# Designing a minibinder against a corrinoid adenosyltransferase

How can a small helical protein grip a surface where aromatic and aliphatic side chains lie among charged and polar ones? Covering a greasy patch releases water favorably, but burying a polar group is costly unless it finds a partner. The chosen site on this corrinoid adenosyltransferase from Bacteroidota, a mix of helices and loops, poses both problems to a 65-residue binder.

Target sequence: MGKGKKIYTHTGDQGETSLIGGQRVPKSHEKIEAYGTLDELNAFTGLVIDLCNDMPTKEFLMLIQQKLFAVESLFAAASSEFQKDLLGVYENDIEMLEREIDRMNEVLPQLNSFILPAGHPSISSAHVARTVCRRAERCMVRAFSGSEQELAALKFINRLSDFFFVLARKFAFDLNIPEIPWPANK

Starting binder: GVRRFLAILSALAGPARVEQFLRFQIREFQQALASGKLSPKERREVEDLLRYAQAAYREFKRQNQ

Predicted complex (target, then binder):
């Protein structure tokens, strides 16, 4: 058997000189950063699933993973023209997040301060997902082409960071782990 | 078109993941239509999306037979 298939391509070899010499990252690079970070977010959502013991919550997070794949595909498209052919996220998807946030908040105490993002692996993993979600949003803004599909995706990702914050609180509640205010001087 | 959509998805994920996503989208649109909660305009839009997702799924199956 010979060496087999090449694993690499030369596609990056020609485009990289414009980046080094120009000191600017082209729009295609920003799209790669956006969908790469969304893929990372999906992986950390998987970690939250694996650390979670509540089946309804796991099932909801698996729905989120499907929506993240849809968002990723938008930013993998070469132009907004190709995005018209894609299935993205819709207003109902944002409403789904809002309803789940509201459901969890019904049993959670009101916060008056920052809380430390720790206490249990399920709690900390939800906070990791929250922070990656915020970074993905920043990457998406930098790659933003102005389409309505991208705008809906930005709203979804923004709400998703709120969801992970509330989820971390809900995990602490369900595990009877006290949340630690920061700063702790009150 | 459907072929361009599938090419983008296939660049991101293997066939099992792409199939899972297409089946999920079809189910989601079917559930929305069954809900009785859509305005006439929203209903037409979801019907168009469902037909597109179903066409994508049929093409996916043809490509992966």
């Amino acid at each position: 058997m010979g060496k087999g298939k090449k694993i690499y391509t030369h596609t990056g070899d020609q485009g990289e000189t414009s980046l080094i010499g120009g000191q600017r990252v082209p729009k295609s690079h920003e799209k790669i950063e956006a969908y790469g970070t969304l893929d990372e977010l999906n992986a950390f959502t998987g970690l939250v699933i694996d650390l979670c013991n509540d089946m309804p919550t796991k099932e909801f997070l698996m729905l989120i993973q499907q929506k993240l794949f849809a968002v990723e595909s938008l930013f993998a498209a070469a132009s907004s023209e190709f995005q018209k052919d894609l299935l993205g996220v819709y207003e109902n998807d944002i409403e789904m997040l809002e309803r789940e946030i509201d459901r969890m908040n019904e049993v959670l105490p009101q916060l008056n301060s920052f809380i430390l993002p720790a206490g249990h692996p399920s709690i900390s993993s939800a906070h990791v997902a929250r922070t990656v979600c915020r970074r993905a949003e920043r990457c998406m803004v930098r790659a933003f082409s102005g389409s309505e599909q991208e705008l809906a995706a930005l709203k979804f990702i923004n709400r998703l960071s709120d969801f992970f914050f509330v989820l971390a609180r809900k995990f602490a509640f369900d595990l009877n782990i006290p949340e630690i205010p920061w700063p702790a001087n009150k | 078109g459907v072929r361009r959509f599938l090419a983008i998805l296939s660049a991101l994920a293997g066939p099992a993941r792409v199939e899972q996503f297409l089946r999920f989208q079809i189910r989601e649109f079917q559930q929305a239509l069954a809900s009785g909660k859509l305005s006439p305009k929203e209903r037409r839009e979801v019907e168009d999306l469902l037909r597109y997702a179903q066409a994508a799924y049929r093409e996916f199956k043809r490509q992966n037979q």

Every structure and outcome here is computed by prediction, and no binding has been measured. Each mutant is made from the working design, the best so far, and compared with it.

## 1. R17S/E28Q

What does R17S/E28Q, which removes two charges from helix 2, do to the starting binder?

The mutant is a poorer predicted binder. R17 only grazes the target's N42, Q65 and F69, and serine makes no lasting contact. E28 forms a salt bridge with the target's K67, though it also lies near the like-charged D93; glutamine merely brushes the target's L63. Losing the bridge may outweigh any relief from repulsion, but either substitution could be responsible.

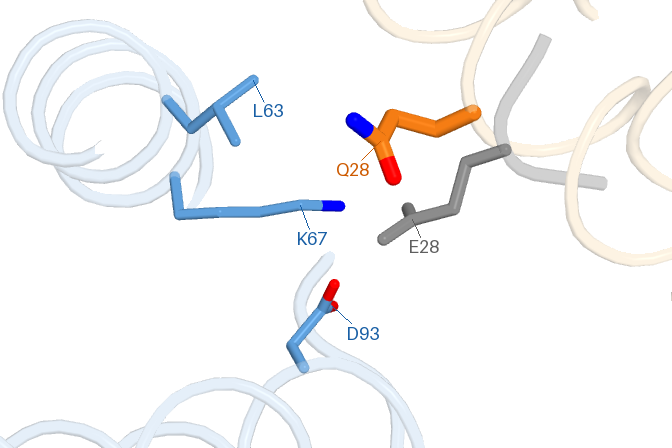
E28Q near the target's L63, K67 and D93, with the old side chain gray, the new one orange and target residues blue. Throughout, dashed lines are the polar contacts of just the one model drawn; only those that persist from model to model count as bonds in the text.

## 2. R4K/L12F

How does helix 1 take R4K/L12F?

The pair is expected to hurt, and the mutant's placement becomes uncertain. In the working design, R4 lies against the target's F82 and pairs with D85, while L12 nestles among the target's Y35, F69, E72, S73 and A76. Lysine keeps the charge but lacks arginine's flat guanidinium group, and phenylalanine may be too bulky for leucine's space.

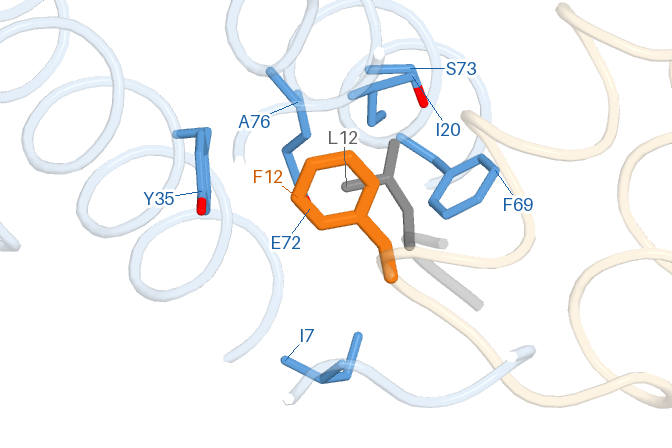
L12F among the target's Y35, F69, E72, S73 and A76.

## 3. I8T

What follows from I8T, alone in helix 1?

A poorer predicted binder results, with no reliable bound structure. I8 rests on the target's S73 and L86. Threonine is similarly branched but smaller and polar, so the position probably needs isoleucine's hydrocarbon surface.

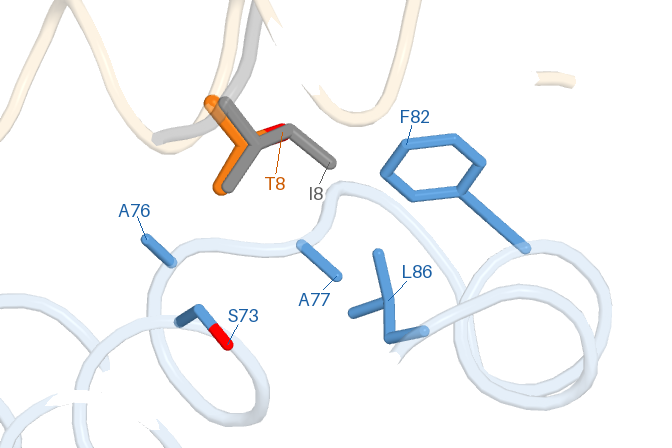
I8T beside the target's S73, A76, A77, F82 and L86.

## 4. L12Q/A13T

And L12Q/A13T, where helix 1 runs into a loop?

This is expected to hurt badly, and the model cannot place the mutant with confidence. Both original residues touch the target's F69, with L12 also reaching Y35 and its neighbors. An amide in that enclosed spot may go unsatisfied, and a branched threonine may crowd the loop; the two effects cannot be separated.

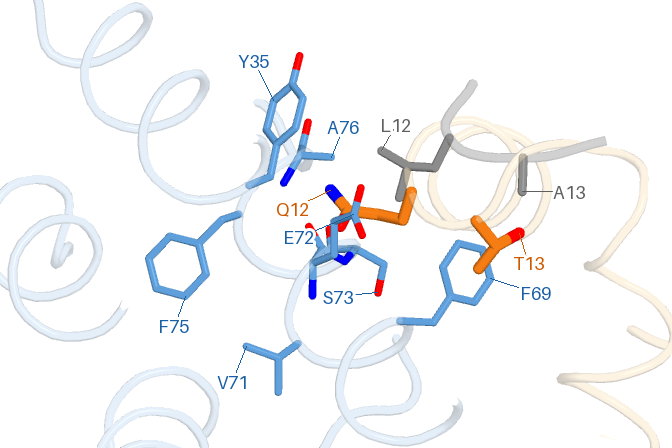
L12Q/A13T laid onto the earlier design's pose, near the target's Y35, F69, E72, S73 and A76.

## 5. E28W

What does a large aromatic ring in helix 2, E28W, bring?

It makes a poorer predicted binder. Tryptophan settles against the target's L63, K67 and M96, but the salt bridge to K67 is gone. Both glutamine and tryptophan give up that bridge, which suggests that the charge is worth more here than added packing.

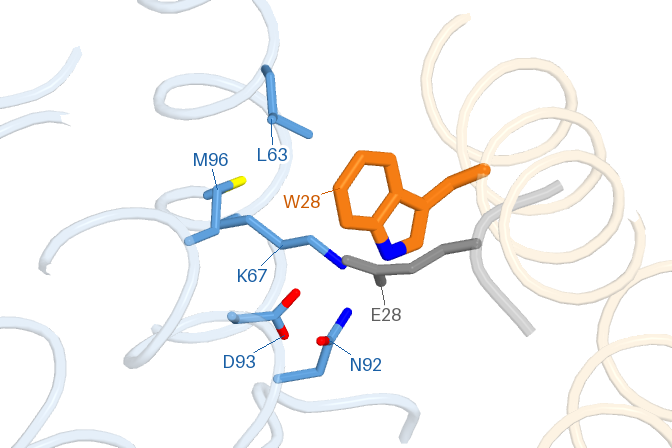
E28W with the target's L63, K67, D93 and M96.

## 6. R17M/Q20H

How does R17M/Q20H, early in helix 2, fare?

The mutant is a much poorer predicted binder, without a trustworthy pose. R17 and Q20 touch the target only lightly, the former at N42, Q65 and F69 and the latter at Q66. Such faint contacts do not explain so large a loss.

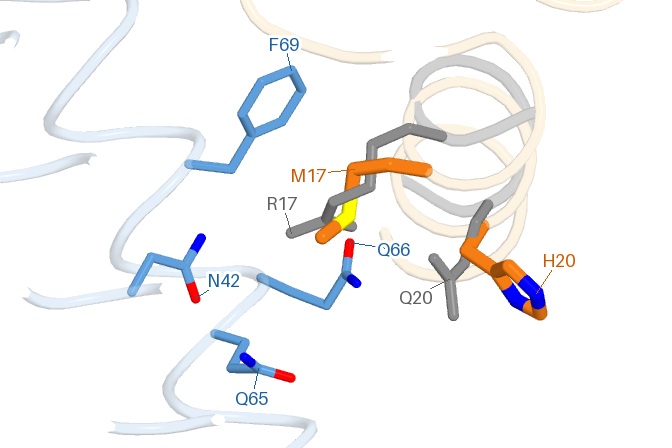
R17M/Q20H near the target's N42, Q65, Q66 and F69.

## 7. R4V/Q25I

What happens when R4V/Q25I puts branched hydrocarbons into helices 1 and 2?

Predicted binding falls steeply, and the binder's position is left in doubt. Valine cannot reproduce R4's salt bridge to the target's D85 and is probably too short to cover F82. Q25 lies against the target's L87, which might seem to suit isoleucine, but any effect of its own is hidden in the pair.

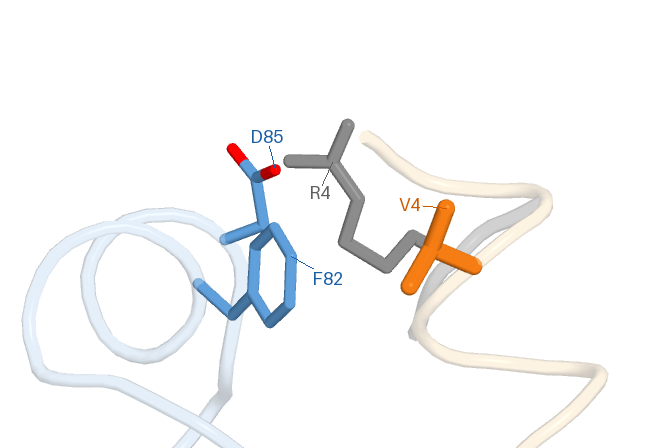
R4V laid onto the earlier design's pose, beside the target's F82 and D85.

## 8. F21L/Y52K

What is the effect of F21L/Y52K, which replaces aromatic rings in helices 2 and 3?

It is expected to hurt severely, and no dependable pose emerges. F21 covers the target's F69 and A70. Y52 lies over the target's D85 and L87 and hydrogen-bonds to the D85 backbone. Leucine and lysine probably offer less flat surface for these patches, although either loss might dominate.

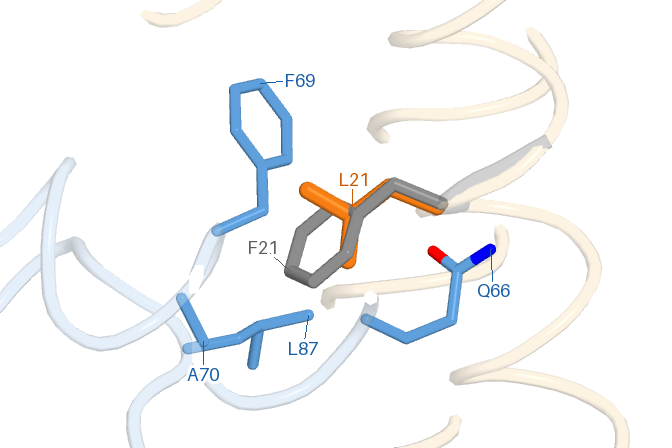
F21L laid onto the earlier design's pose, near the target's Q66, F69, A70 and L87.

## 9. V18I/F21Y

What comes of V18I/F21Y, which adds a carbon and a hydroxyl to helix 2?

The mutant is a much better predicted binder and becomes the working design. Y21 covers the target's F69 and A70 just as phenylalanine does, and neither valine nor isoleucine at 18 makes steady contact. Elsewhere, the binder's F5 now touches the target's D85. These small changes hardly explain the gain; isoleucine might steady the helix, or the hydroxyl might suit the polar surroundings.

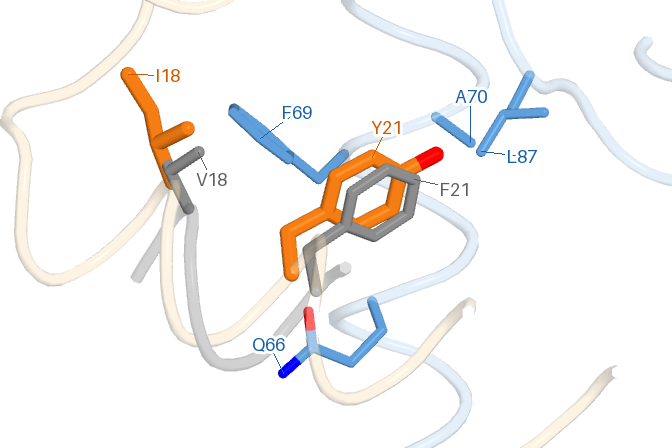
V18I/F21Y with the target's Q66, F69, A70 and L87.

## 10. R4E

What does reversing a charge in helix 1 with R4E do?

It is expected to hurt greatly. Glutamate still touches the target's F82, but the salt bridge and packing with D85 vanish, as does the contact between the binder's F5 and D85. This lone substitution points to a need for positive charge opposite the target's aspartate.

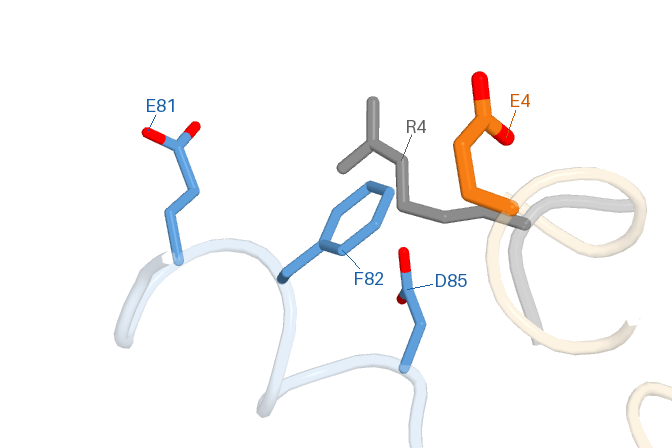
R4E beside the target's E81, F82 and D85.

## 11. L9M/R17E

How do L9M in helix 1 and R17E in helix 2 act together?

They give a far poorer predicted binder. M9 keeps leucine's contact with the target's F69. R17, which in the working design now hydrogen-bonds to the target's Q66 and lies on F69, gives way to a glutamate with no stable contact. The binder's Q20 gains a hydrogen bond to Q66 and its Y21 reaches L87, but its I8 and L12 slip off the target's S73 and A76, respectively. Losing arginine is the likelier cause, though it is not isolated.

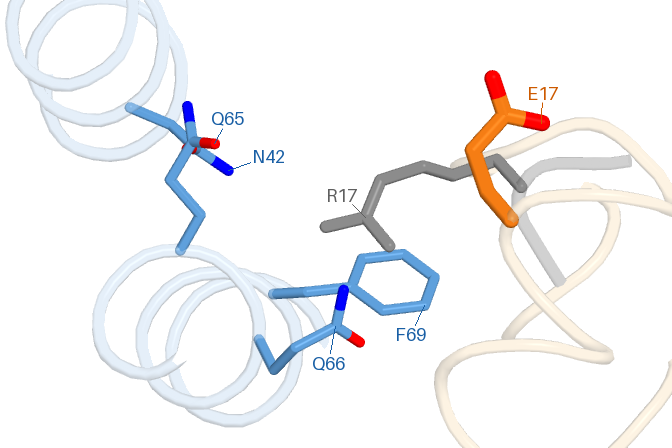
R17E near the target's N42, Q65, Q66 and F69.

## 12. A13E/Y21F

What if A13E puts an acid in the loop while Y21F restores the original ring in helix 2?

The combination is expected to hurt heavily, leaving the pose unresolved. Both positions border the target's F69, and Y21 also touches A70. Glutamate may be too large and polar for alanine's place, and removing the hydroxyl may undo some of the earlier gain.

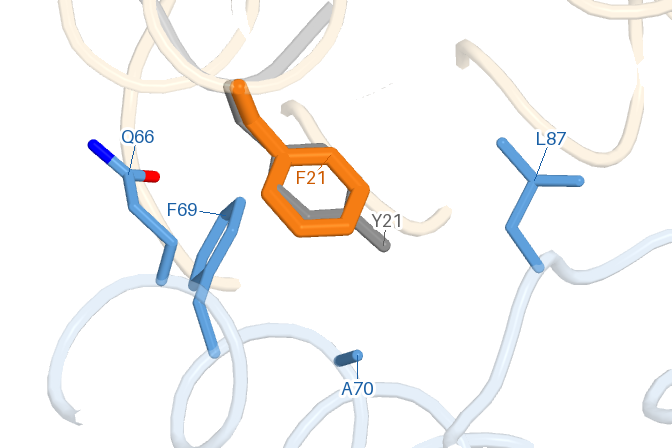
Y21F laid onto the earlier design's pose, near the target's Q66, F69, A70 and L87.

## 13. F29M/L49F

What results when F29M/L49F removes a ring from helix 2 and adds one to helix 3?

Predicted binding is much poorer, and the complex cannot be modelled with confidence. F29 lies on the target's L87 and Y90, and L49 also meets Y90. All these side chains are hydrophobic, so the trouble is probably shape, either against the target's loop or between the binder's helices.

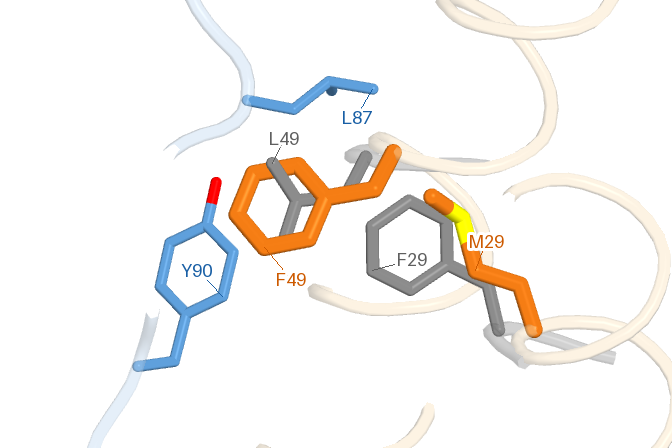
F29M/L49F beside the target's L87 and Y90.

## 14. A11K

What does a longer, charged side chain in helix 1, A11K, contribute?

It is expected to help, and this mutant takes over as the working design. Alanine touches the target's I20, whereas lysine reaches out to hydrogen-bond with the backbone of the target's A76. That residue ends a helical stretch, where exposed carbonyl groups plausibly welcome a positive donor.

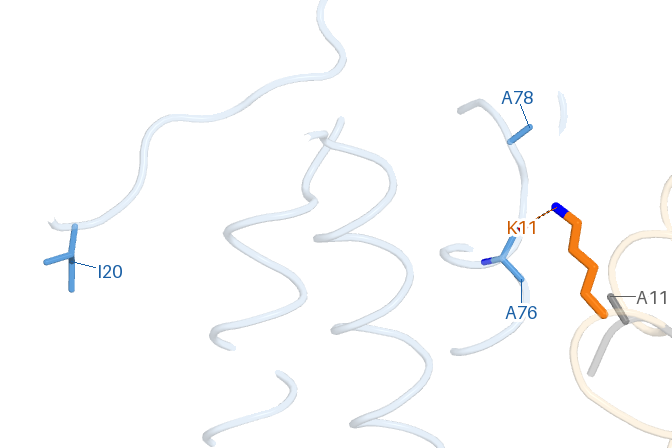
A11K with the target's I20, A76 and A78.

## 15. L12V/L49K

How does L12V/L49K, in helices 1 and 3, compare?

It is a poorer predicted binder. V12 retains the target's Y35 and F69 but no longer reaches E72, S73 or A76, while K49 still lies on the target's Y90. The binder's I8 and K11 gain packing on F82 and A76, respectively, but hydrogen bonds from its R17 to Q66 and its Y21 to the L87 backbone are lost. Valine probably underfills the space, though lysine may share the blame.

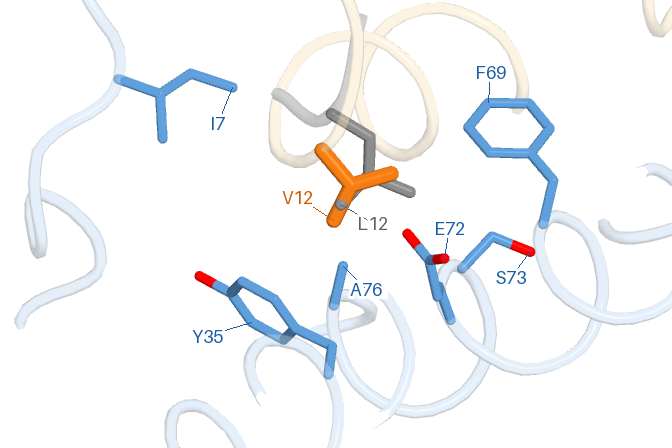
L12V among the target's Y35, F69, E72, S73 and A76.

## 16. A13G/Q20S

What does shrinking side chains in the loop and helix 2 with A13G/Q20S do?

The pair is expected to help and is carried into the working design. G13 only skims the target's F69, but S20 hydrogen-bonds to the target's Q66, which glutamine barely reaches. The binder's R17 gains a hydrogen bond to the target's Q65 backbone, while its Y21 loses the one to the L87 backbone. Smaller residues may let this corner settle more favorably, but neither can be credited alone.

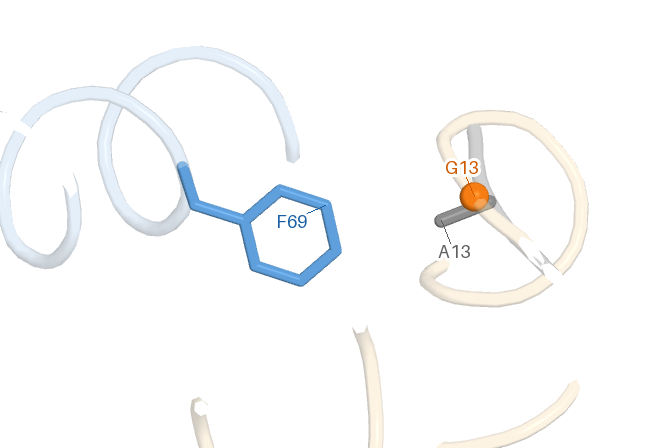
A13G beside the target's F69.

## 17. F24N

What happens when F24N trades a ring for an amide in helix 2?

The substitution is expected to hurt. F24 spans the target's L63, Q66 and K67, while asparagine touches only Q66. The binder's R17 swaps its hydrogen bonds to the Q65 backbone and Q66 for salt bridges with the target's D39 and E72. Those evidently do not compensate, suggesting that broad hydrophobic cover matters here.

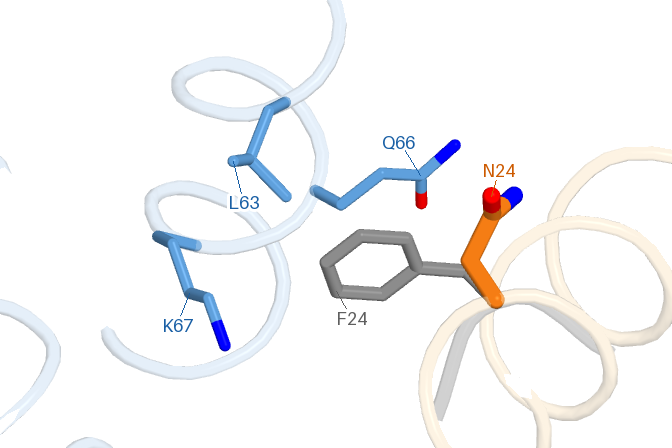
F24N with the target's L63, Q66 and K67.

## What this target wants from a binder

The best design is mutant 16, carrying A11K/A13G/V18I/Q20S/F21Y. It is a far better predicted binder than the start, with a confidently modelled interface.

Final binder: GVRRFLAILSKLGGPARIESYLRFQIREFQQALASGKLSPKERREVEDLLRYAQAAYREFKRQNQ

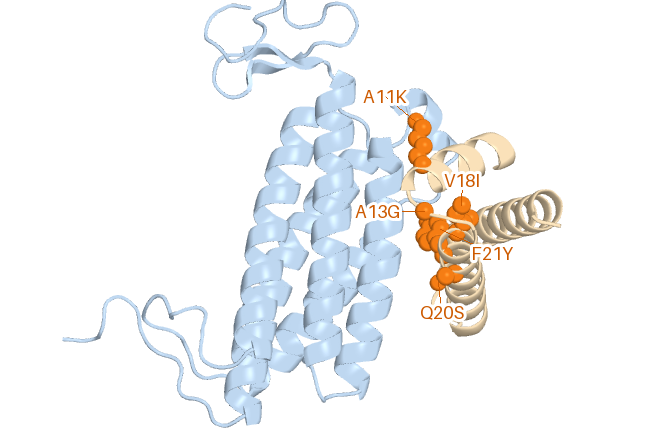
The final complex, with the target pale blue, the binder pale orange and side chains that differ from the start as orange spheres.

The predictions favor a well-fitted hydrophobic center. The binder's I8 covers the target's S73 and L86, its L12 sits between Y35 and F69, its Y21 lies on F69 and A70, and its F24 spans L63 to K67. Its F5, F29, L49 and Y52 cover the target's loop from D85 to Y90.

Around that center, they favor specific polar partners: the binder's R4 for the target's D85, K11 for the A76 backbone, R17 and S20 for Q66, and E28 for K67. A very small residue appears to suit binder position 13.

The clearest things to avoid, from single substitutions, are an acid at binder position 4, small polar residues at 8 or 24, and tryptophan in place of the acid at 28. Paired substitutions argue more tentatively against replacing L12 or R17, enlarging residue 13, or disturbing the residues that cover the target's loop.